# Mutating a nanobody against mycothiol maleylpyruvate isomerase

The site considered here, on mycothiol maleylpyruvate isomerase from Amycolatopsis, mixes aromatic and aliphatic side chains with charged ones along a helix and a nearby loop. A binder must cover the nonpolar surface without stranding the polar groups beside it. Nothing here is measured; every structure and effect is a prediction.

Target: MADWTRRLAHEFAIHRLDAESALAEPPVTRYRTEFAEDGIDEFLAFLTPRRARPSGREGIVQVSTDTRTWTVLLQPDGPPMLGEGVPDLTLAGPADEVYRALWGRPNHAENVGDATLLEPLAAP

Starting nanobody: QVQLVESGGGSVQPGGSLRLSCVVSGYTSSISAMGWFRQVPGKGLEWVSGIERKPNPAYYADSVKGRFTISQDNAKNTVYLQMNSLKPEDTAMYYCAALELHPRLGHSIGYWGKGTQVTVSS

In silico complex, binder last:
Amino acid sequence: MADWTRRLAHEFAIHRLDAESALAEPPVTRYRTEFAEDGIDEFLAFLTPRRARPSGREGIVQVSTDTRTWTVLLQPDGPPMLGEGVPDLTLAGPADEVYRALWGRPNHAENVGDATLLEPLAAP
Amino acid sequence: QVQLVESGGGSVQPGGSLRLSCVVSGYTSSISAMGWFRQVPGKGLEWVSGIERKPNPAYYADSVKGRFTISQDNAKNTVYLQMNSLKPEDTAMYYCAALELHPRLGHSIGYWGKGTQVTVSS
Repeated sequence: MADWTRRLAHEFAIHRLDAESALAEPPVTRYRTEFAEDGIDEFLAFLTPRRARPSGREGIVQVSTDTRTWTVLLQPDGPPMLGEGVPDLTLAGPADEVYRALWGRPNHAENVGDATLLEPLAAP
Repeated sequence: QVQLVESGGGSVQPGGSLRLSCVVSGYTSSISAMGWFRQVPGKGLEWVSGIERKPNPAYYADSVKGRFTISQDNAKNTVYLQMNSLKPEDTAMYYCAALELHPRLGHSIGYWGKGTQVTVSS
């Protein structure tokens, strides 16, 4: 699949979250699990490894949904990269909540371990 | 500012067709792409189709390829979704969305319509 199509779909989706947060009482939009997991994969496998700024921290973050797991290596002098290791932080929950968490939007994802490692991983 | 209004939803039997329209008011040359999403009851929001303004490549989710066609008429500031061979699983609220992409400025702006209901049932 063309990376630009994937990028566009998730760009649309993240702006939806911001539009909803401006409303006083709307139901919160939930994303379909497969769509949210695609968004998590795009974030971790494509977007974060291409960041110009280094993470500034060393650590291992496991990102888990009900059906999928990613392991992310934070590097002080480089961008986050997918890899393997025993996690210092596990970010877990339904795919919709984890997707929101990575994009720095309100969410109910659970952090187990060193929660300070989320900041260098998540979107600003 | 930019406002999106969808129309063309309705009820249809399986195998039928519908054409959705999305009229953009306040449309500017800075709109880079338009798209369709759907909110499936009990399952959540998912992307359906997108189209770039120029050049005009069109993109589709795997679940709708070959059945749905996105198109645009820039003279009317309108984007269309032709939906053929409709199935009960296509039942959803369909939303139109627009993006202004400003990659050199490092930001984008998104706009969303209020949606139009499509119901496919016998």

Residues are numbered sequentially along each chain, not by an antibody scheme. All mutations are in the nanobody, and each design is compared with the template, the best design up to that point.

## Y59S + L99V + S108Q

In CDR2, Y59 rests against target W4 and T5. In CDR3, L99 contacts target E11 and F12, while S108 hydrogen-bonds to target E11 and H15. The modelled interaction gets much weaker, and no reliable pose emerges. Shrinking two packing residues and lengthening a hydrogen-bonding one could each contribute.

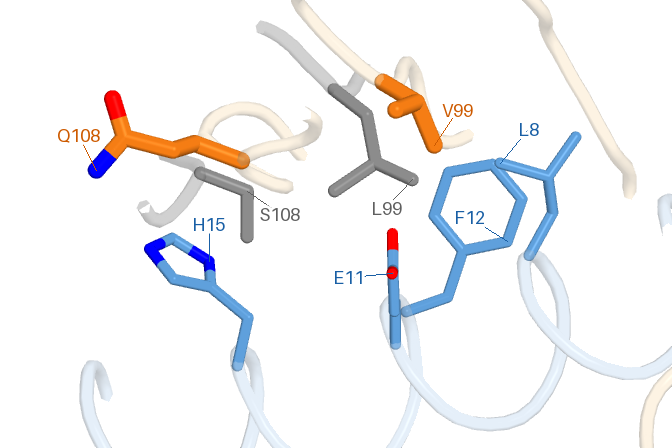
L99V and S108Q near target L8, E11, F12 and H15, with old side chains gray, new ones orange and target residues blue. Dashes in these pictures mark polar contacts in a single prediction; the text goes by what most predictions agree on, which may be fewer bonds.

## G35R + L99I

G35 in CDR1 only grazes target F12, which L99 also contacts. This design ranks far worse and cannot be placed with confidence. Arginine may be too large and polar for the space beside the ring, although the isoleucine could share the blame.

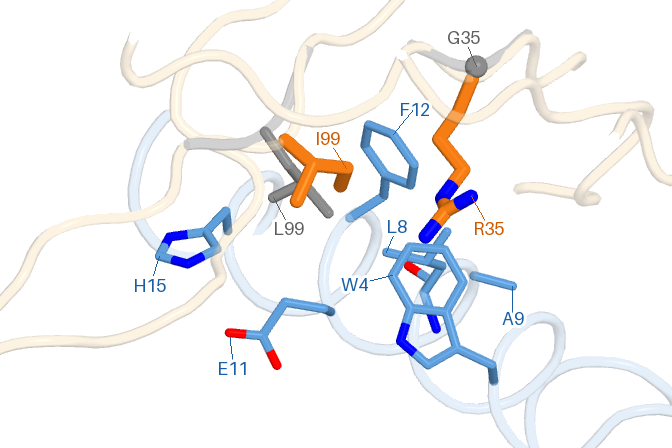
G35R and L99I, laid onto the template's pose, near target L8, E11 and F12.

## E52F + Y59I

Both original CDR2 residues lean on target W4, and Y59 also reaches T5. Predicted binding is reduced, with an uncertain pose. Two hydrophobic replacements do not appear sufficient to suit the tryptophan, perhaps because their shapes fit poorly.

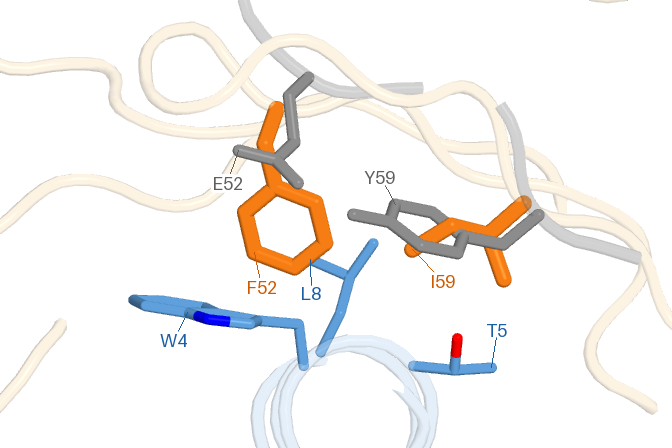
E52F and Y59I beside target W4, T5 and L8.

## M34V + N56D + I109D

M34 in CDR1 brushes target F12, I109 in CDR3 brushes target H15, and N56 in CDR2 has no steady partner. Predicted binding is essentially unchanged, so the template stays. The replacements are just as peripheral, which probably explains the tolerance.

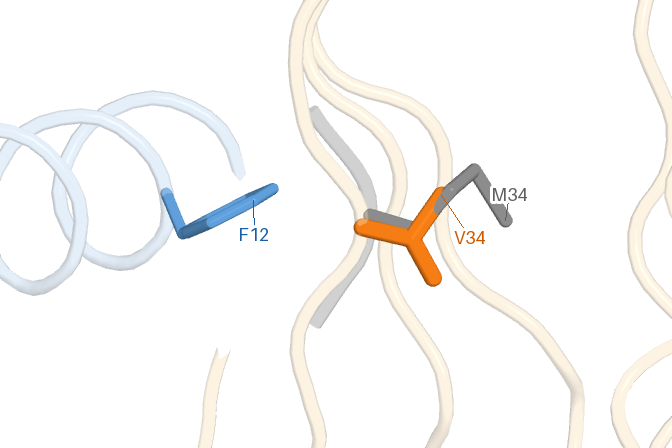
M34V with target F12.

## M34T + I109T

Threonine replaces the same two marginal neighbours of target F12 and H15. The design ranks about level with the template and is not adopted. Both contacts remain faint, suggesting that neither original hydrophobic side chain contributes much.

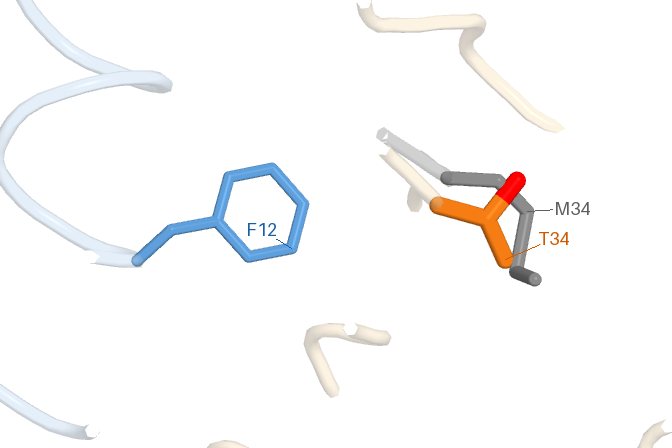
M34T with target F12.

## M34V + I109R

Again the original residues scarcely reach target F12 and H15. The result is a predicted loss, without a dependable pose. Since M34V was tolerated earlier, suspicion falls on arginine in this setting, though the contacts offer no explanation.

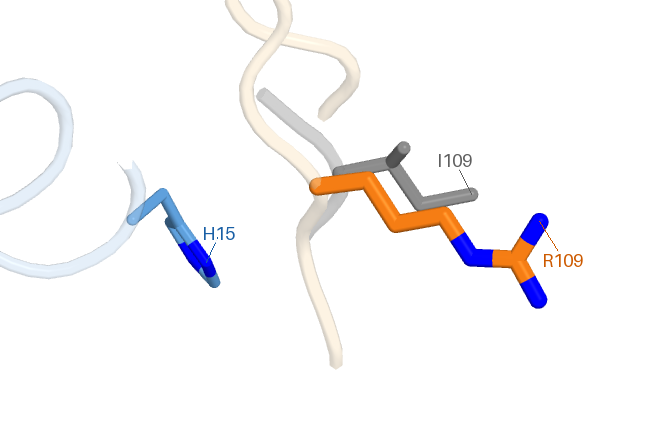
I109R beside target H15.

## E52Y + L99Y + S108Y

Tyrosines replace E52 at target W4, L99 at target E11 and F12, and S108 at target E11 and H15. Predicted binding is sharply reduced, and the model finds no convincing arrangement. Three added rings may overcrowd the interface.

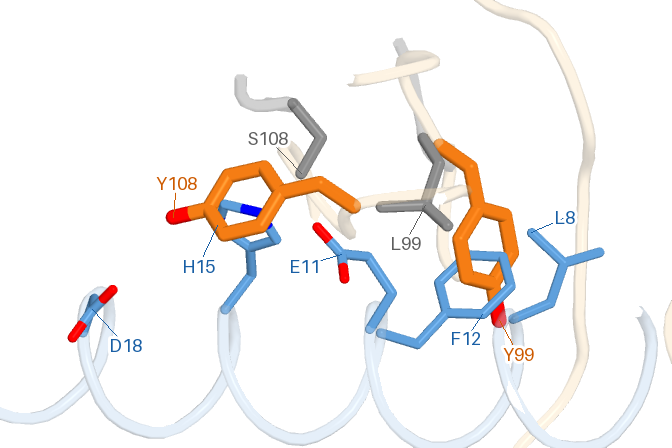
L99Y and S108Y, overlaid on the template's pose, near target E11, F12 and H15.

## M34A + L99K

M34 lies at the fringe of target F12, whereas L99 sits against both that ring and the acidic E11. The modelled interaction gets stronger, and this design becomes the template.

K99 forms a salt bridge with target E11 and still contacts F12, while A34 only skims target L8 and F12. Nanobody S108 loses its hydrogen bond to E11 and its backbone bond to H15. Lysine is the likelier source of the gain, since its hydrocarbon stem can lie along the ring while its amine meets the carboxylate, but it is not tested alone.

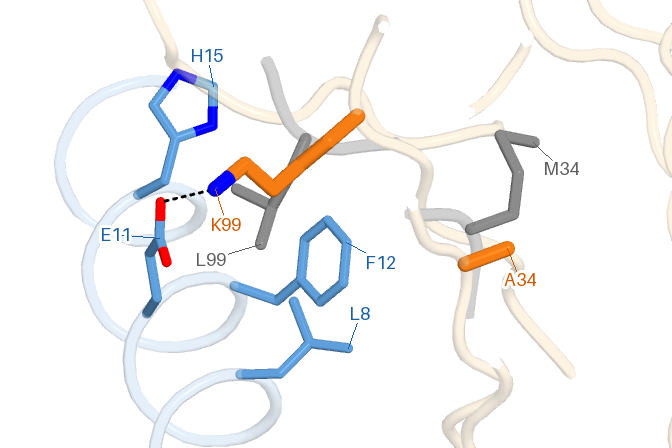
M34A and L99K with target L8, E11, F12 and H15.

## E52R + A97G + S108N

In the new template, E52 contacts and hydrogen-bonds to target W4, A97 in CDR3 touches target F12, and S108 has no lasting partner. A large predicted loss follows, with no trustworthy pose. Reversing the charge beside W4 or removing the methyl group at F12 could be responsible.

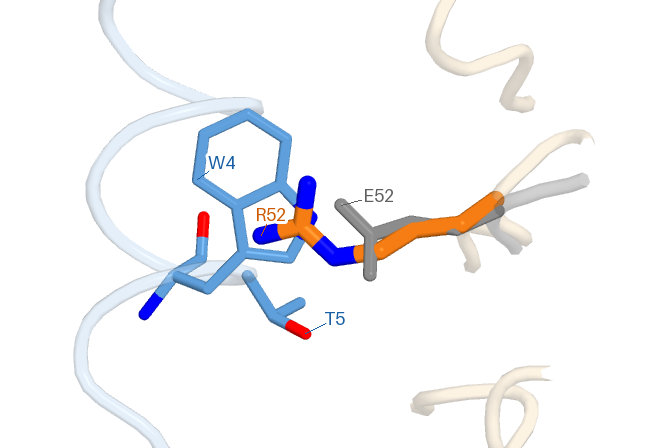
E52R, placed on the template's pose, beside target W4 and T5.

## K99L + I109D

K99 holds the salt bridge to target E11 and touches F12, and I109 now rests on target H15. The design ranks worse.

L99 contacts target L8, E11 and F12, and S108 recovers both lost hydrogen bonds, but the salt bridge is gone and D109 hardly reaches H15. Because I109D was tolerated before, albeit in another background, the result supports the value of lysine at 99.

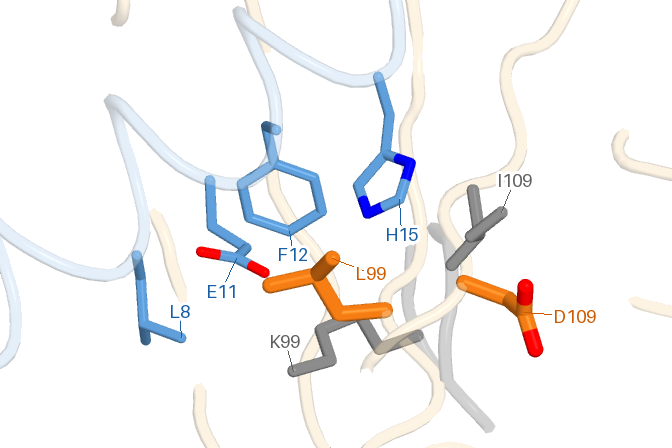
K99L and I109D with target L8, E11, F12 and H15.

## Y59S + I109F + G110L

Y59 now lies against target A2 and T5. I109 contacts target H15, to which the CDR3 residue G110 makes a backbone hydrogen bond. The modelled interaction becomes far weaker and the pose unreliable. Serine probably leaves the start of the target helix uncovered, but the CDR3 mutations cannot be judged separately.

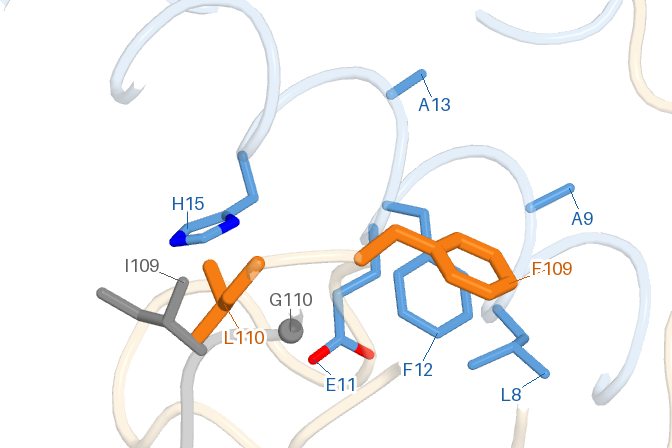
I109F and G110L, superimposed on the template's pose, near target E11, F12 and H15.

## Y59V + A97K

Y59 covers target A2 and T5, and A97 meets target F12. This pair ranks much worse, yielding no confident complex. Valine may be too short, and lysine may not fit where a methyl group sits against the ring.

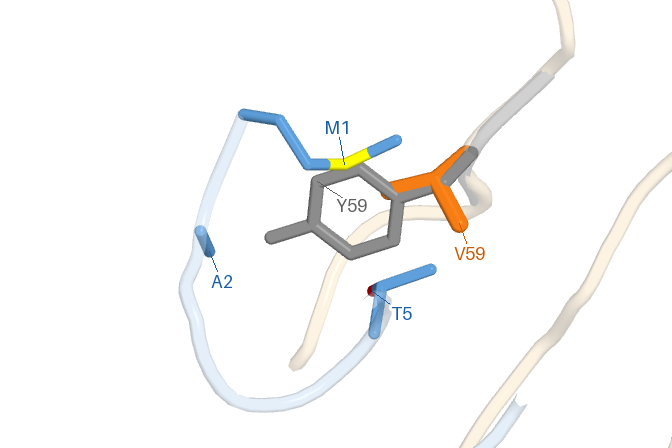
Y59V, laid onto the template's pose, near target M1, A2 and T5.

## I51V + Y59L + A97S

I51 in CDR2 makes no consistent contact, Y59 touches target A2 and T5, and A97 touches target F12. Predicted binding falls steeply, leaving the pose unresolved. Serine puts a hydroxyl beside a nonpolar ring and branched leucine may fit poorly, but neither effect is isolated.

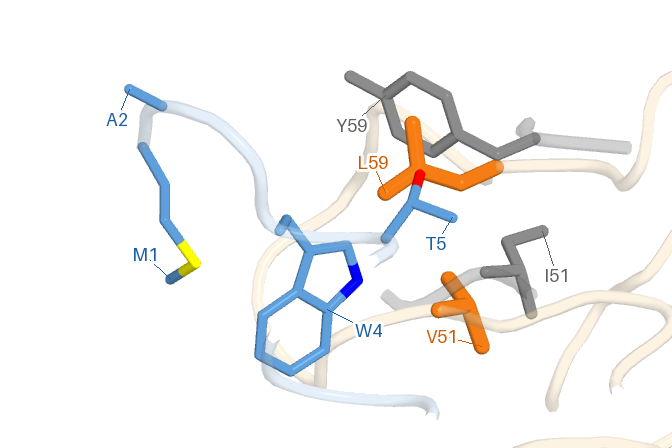
I51V and Y59L near target A2, W4 and T5.

## Y59S + I109Y

These mutations replace the tyrosine on target A2 and T5 and the isoleucine on target H15. The predicted loss is large, and no pose is credible. Y59S has now appeared in three much poorer designs with different partners, which suggests that serine is too small here.

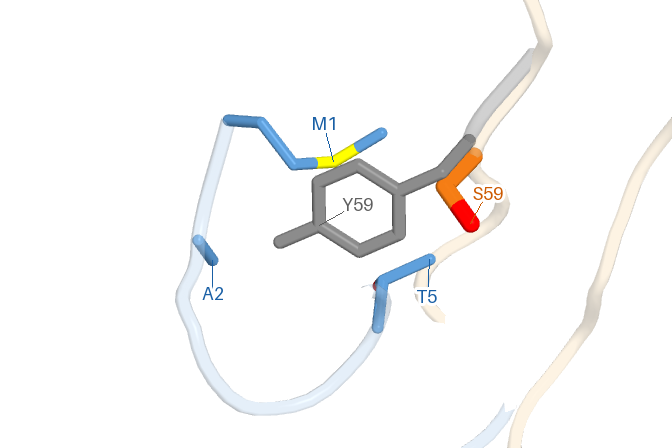
Y59S, overlaid on the template's pose, near target M1, A2 and T5.

## G35A + Y59M

G35 makes only glancing contact with target F12, and Y59 sits on target A2 and T5. There is a predicted gain, and both mutations enter the template.

A35 now packs against F12, M59 reaches target W4 as well as A2 and T5, and framework F37 regains contact with target F35. A methyl group plausibly fills a gap too small for arginine, while flexible, unbranched methionine may follow the surface better than the earlier replacements at 59. Either or both could account for the gain.

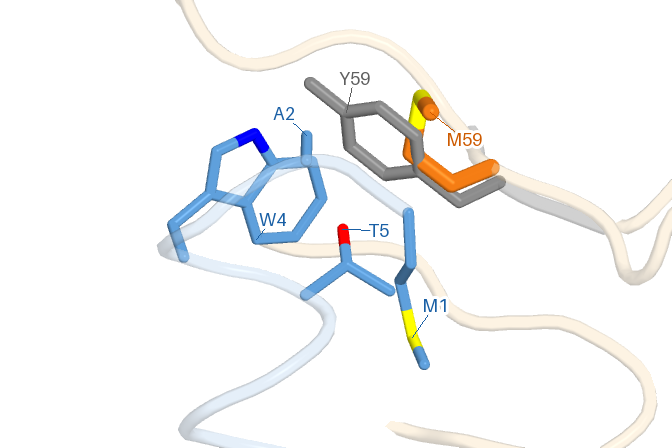
Y59M with target M1, A2, W4 and T5.

## E52H + I109R + G110L

E52 contacts target W4, I109 contacts target H15, and G110 now only brushes target F12 and H15. Predicted binding is improved, and all three mutations are kept.

L110 packs against target E11, F12 and H15 and makes a backbone hydrogen bond to H15. H52 stays on W4, R109 has no steady contact, and framework Y95 again meets target R16. The added leucine surface is the most evident explanation, though unproven. Both I109R and G110L appeared earlier in poorer designs, so their company seems to matter.

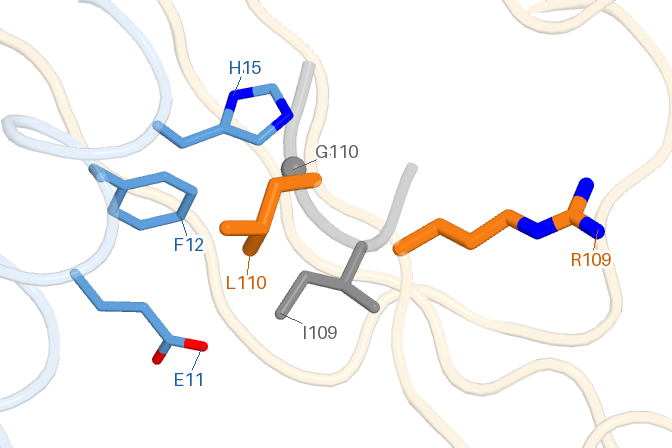
I109R and G110L with target E11, F12 and H15.

## The resulting nanobody

The best design overall carries M34A + G35A + E52H + Y59M + L99K + I109R + G110L. It ranks far better than the start, and its modelled interface is confident.

Final sequence: QVQLVESGGGSVQPGGSLRLSCVVSGYTSSISAAAWFRQVPGKGLEWVSGIHRKPNPAMYADSVKGRFTISQDNAKNTVYLQMNSLKPEDTAMYYCAAKELHPRLGHSRLYWGKGTQVTVSS

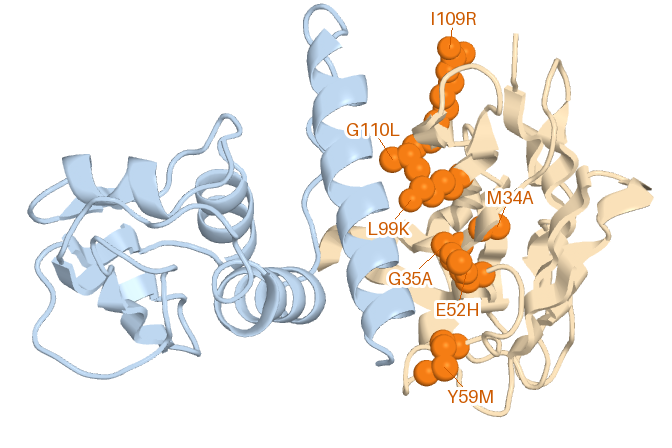
The final complex, with the target pale blue, the nanobody pale orange and the mutated side chains as orange spheres.

## What the predictions favor

Target F12 is the centre of the interface, surrounded by nanobody A35, F37, A97, K99, L110 and W112. The predictions favor alanine at 35 and 97, leucine at 110, and lysine at 99, where it can also pair with target E11. Near target W4 and T5, they favor methionine at 59 and accommodate histidine at 52.

The framework supplies much of the rest, although it is never varied. Its F37 and W47 cover target A9 and F35, and Y95 and W112 meet target R16. Nanobody L45 makes backbone hydrogen bonds to target R30 and R32, and nanobody E46 forms a salt bridge with R32.

Positions 34 and 109 accept several side chains, though aromatics at 109 occur only in much poorer designs. With the caution that mutations always come in groups, the predictions argue against arginine at 35, replacing alanine at 97, valine, isoleucine or tyrosine at 99, and serine or branched aliphatic side chains at 59.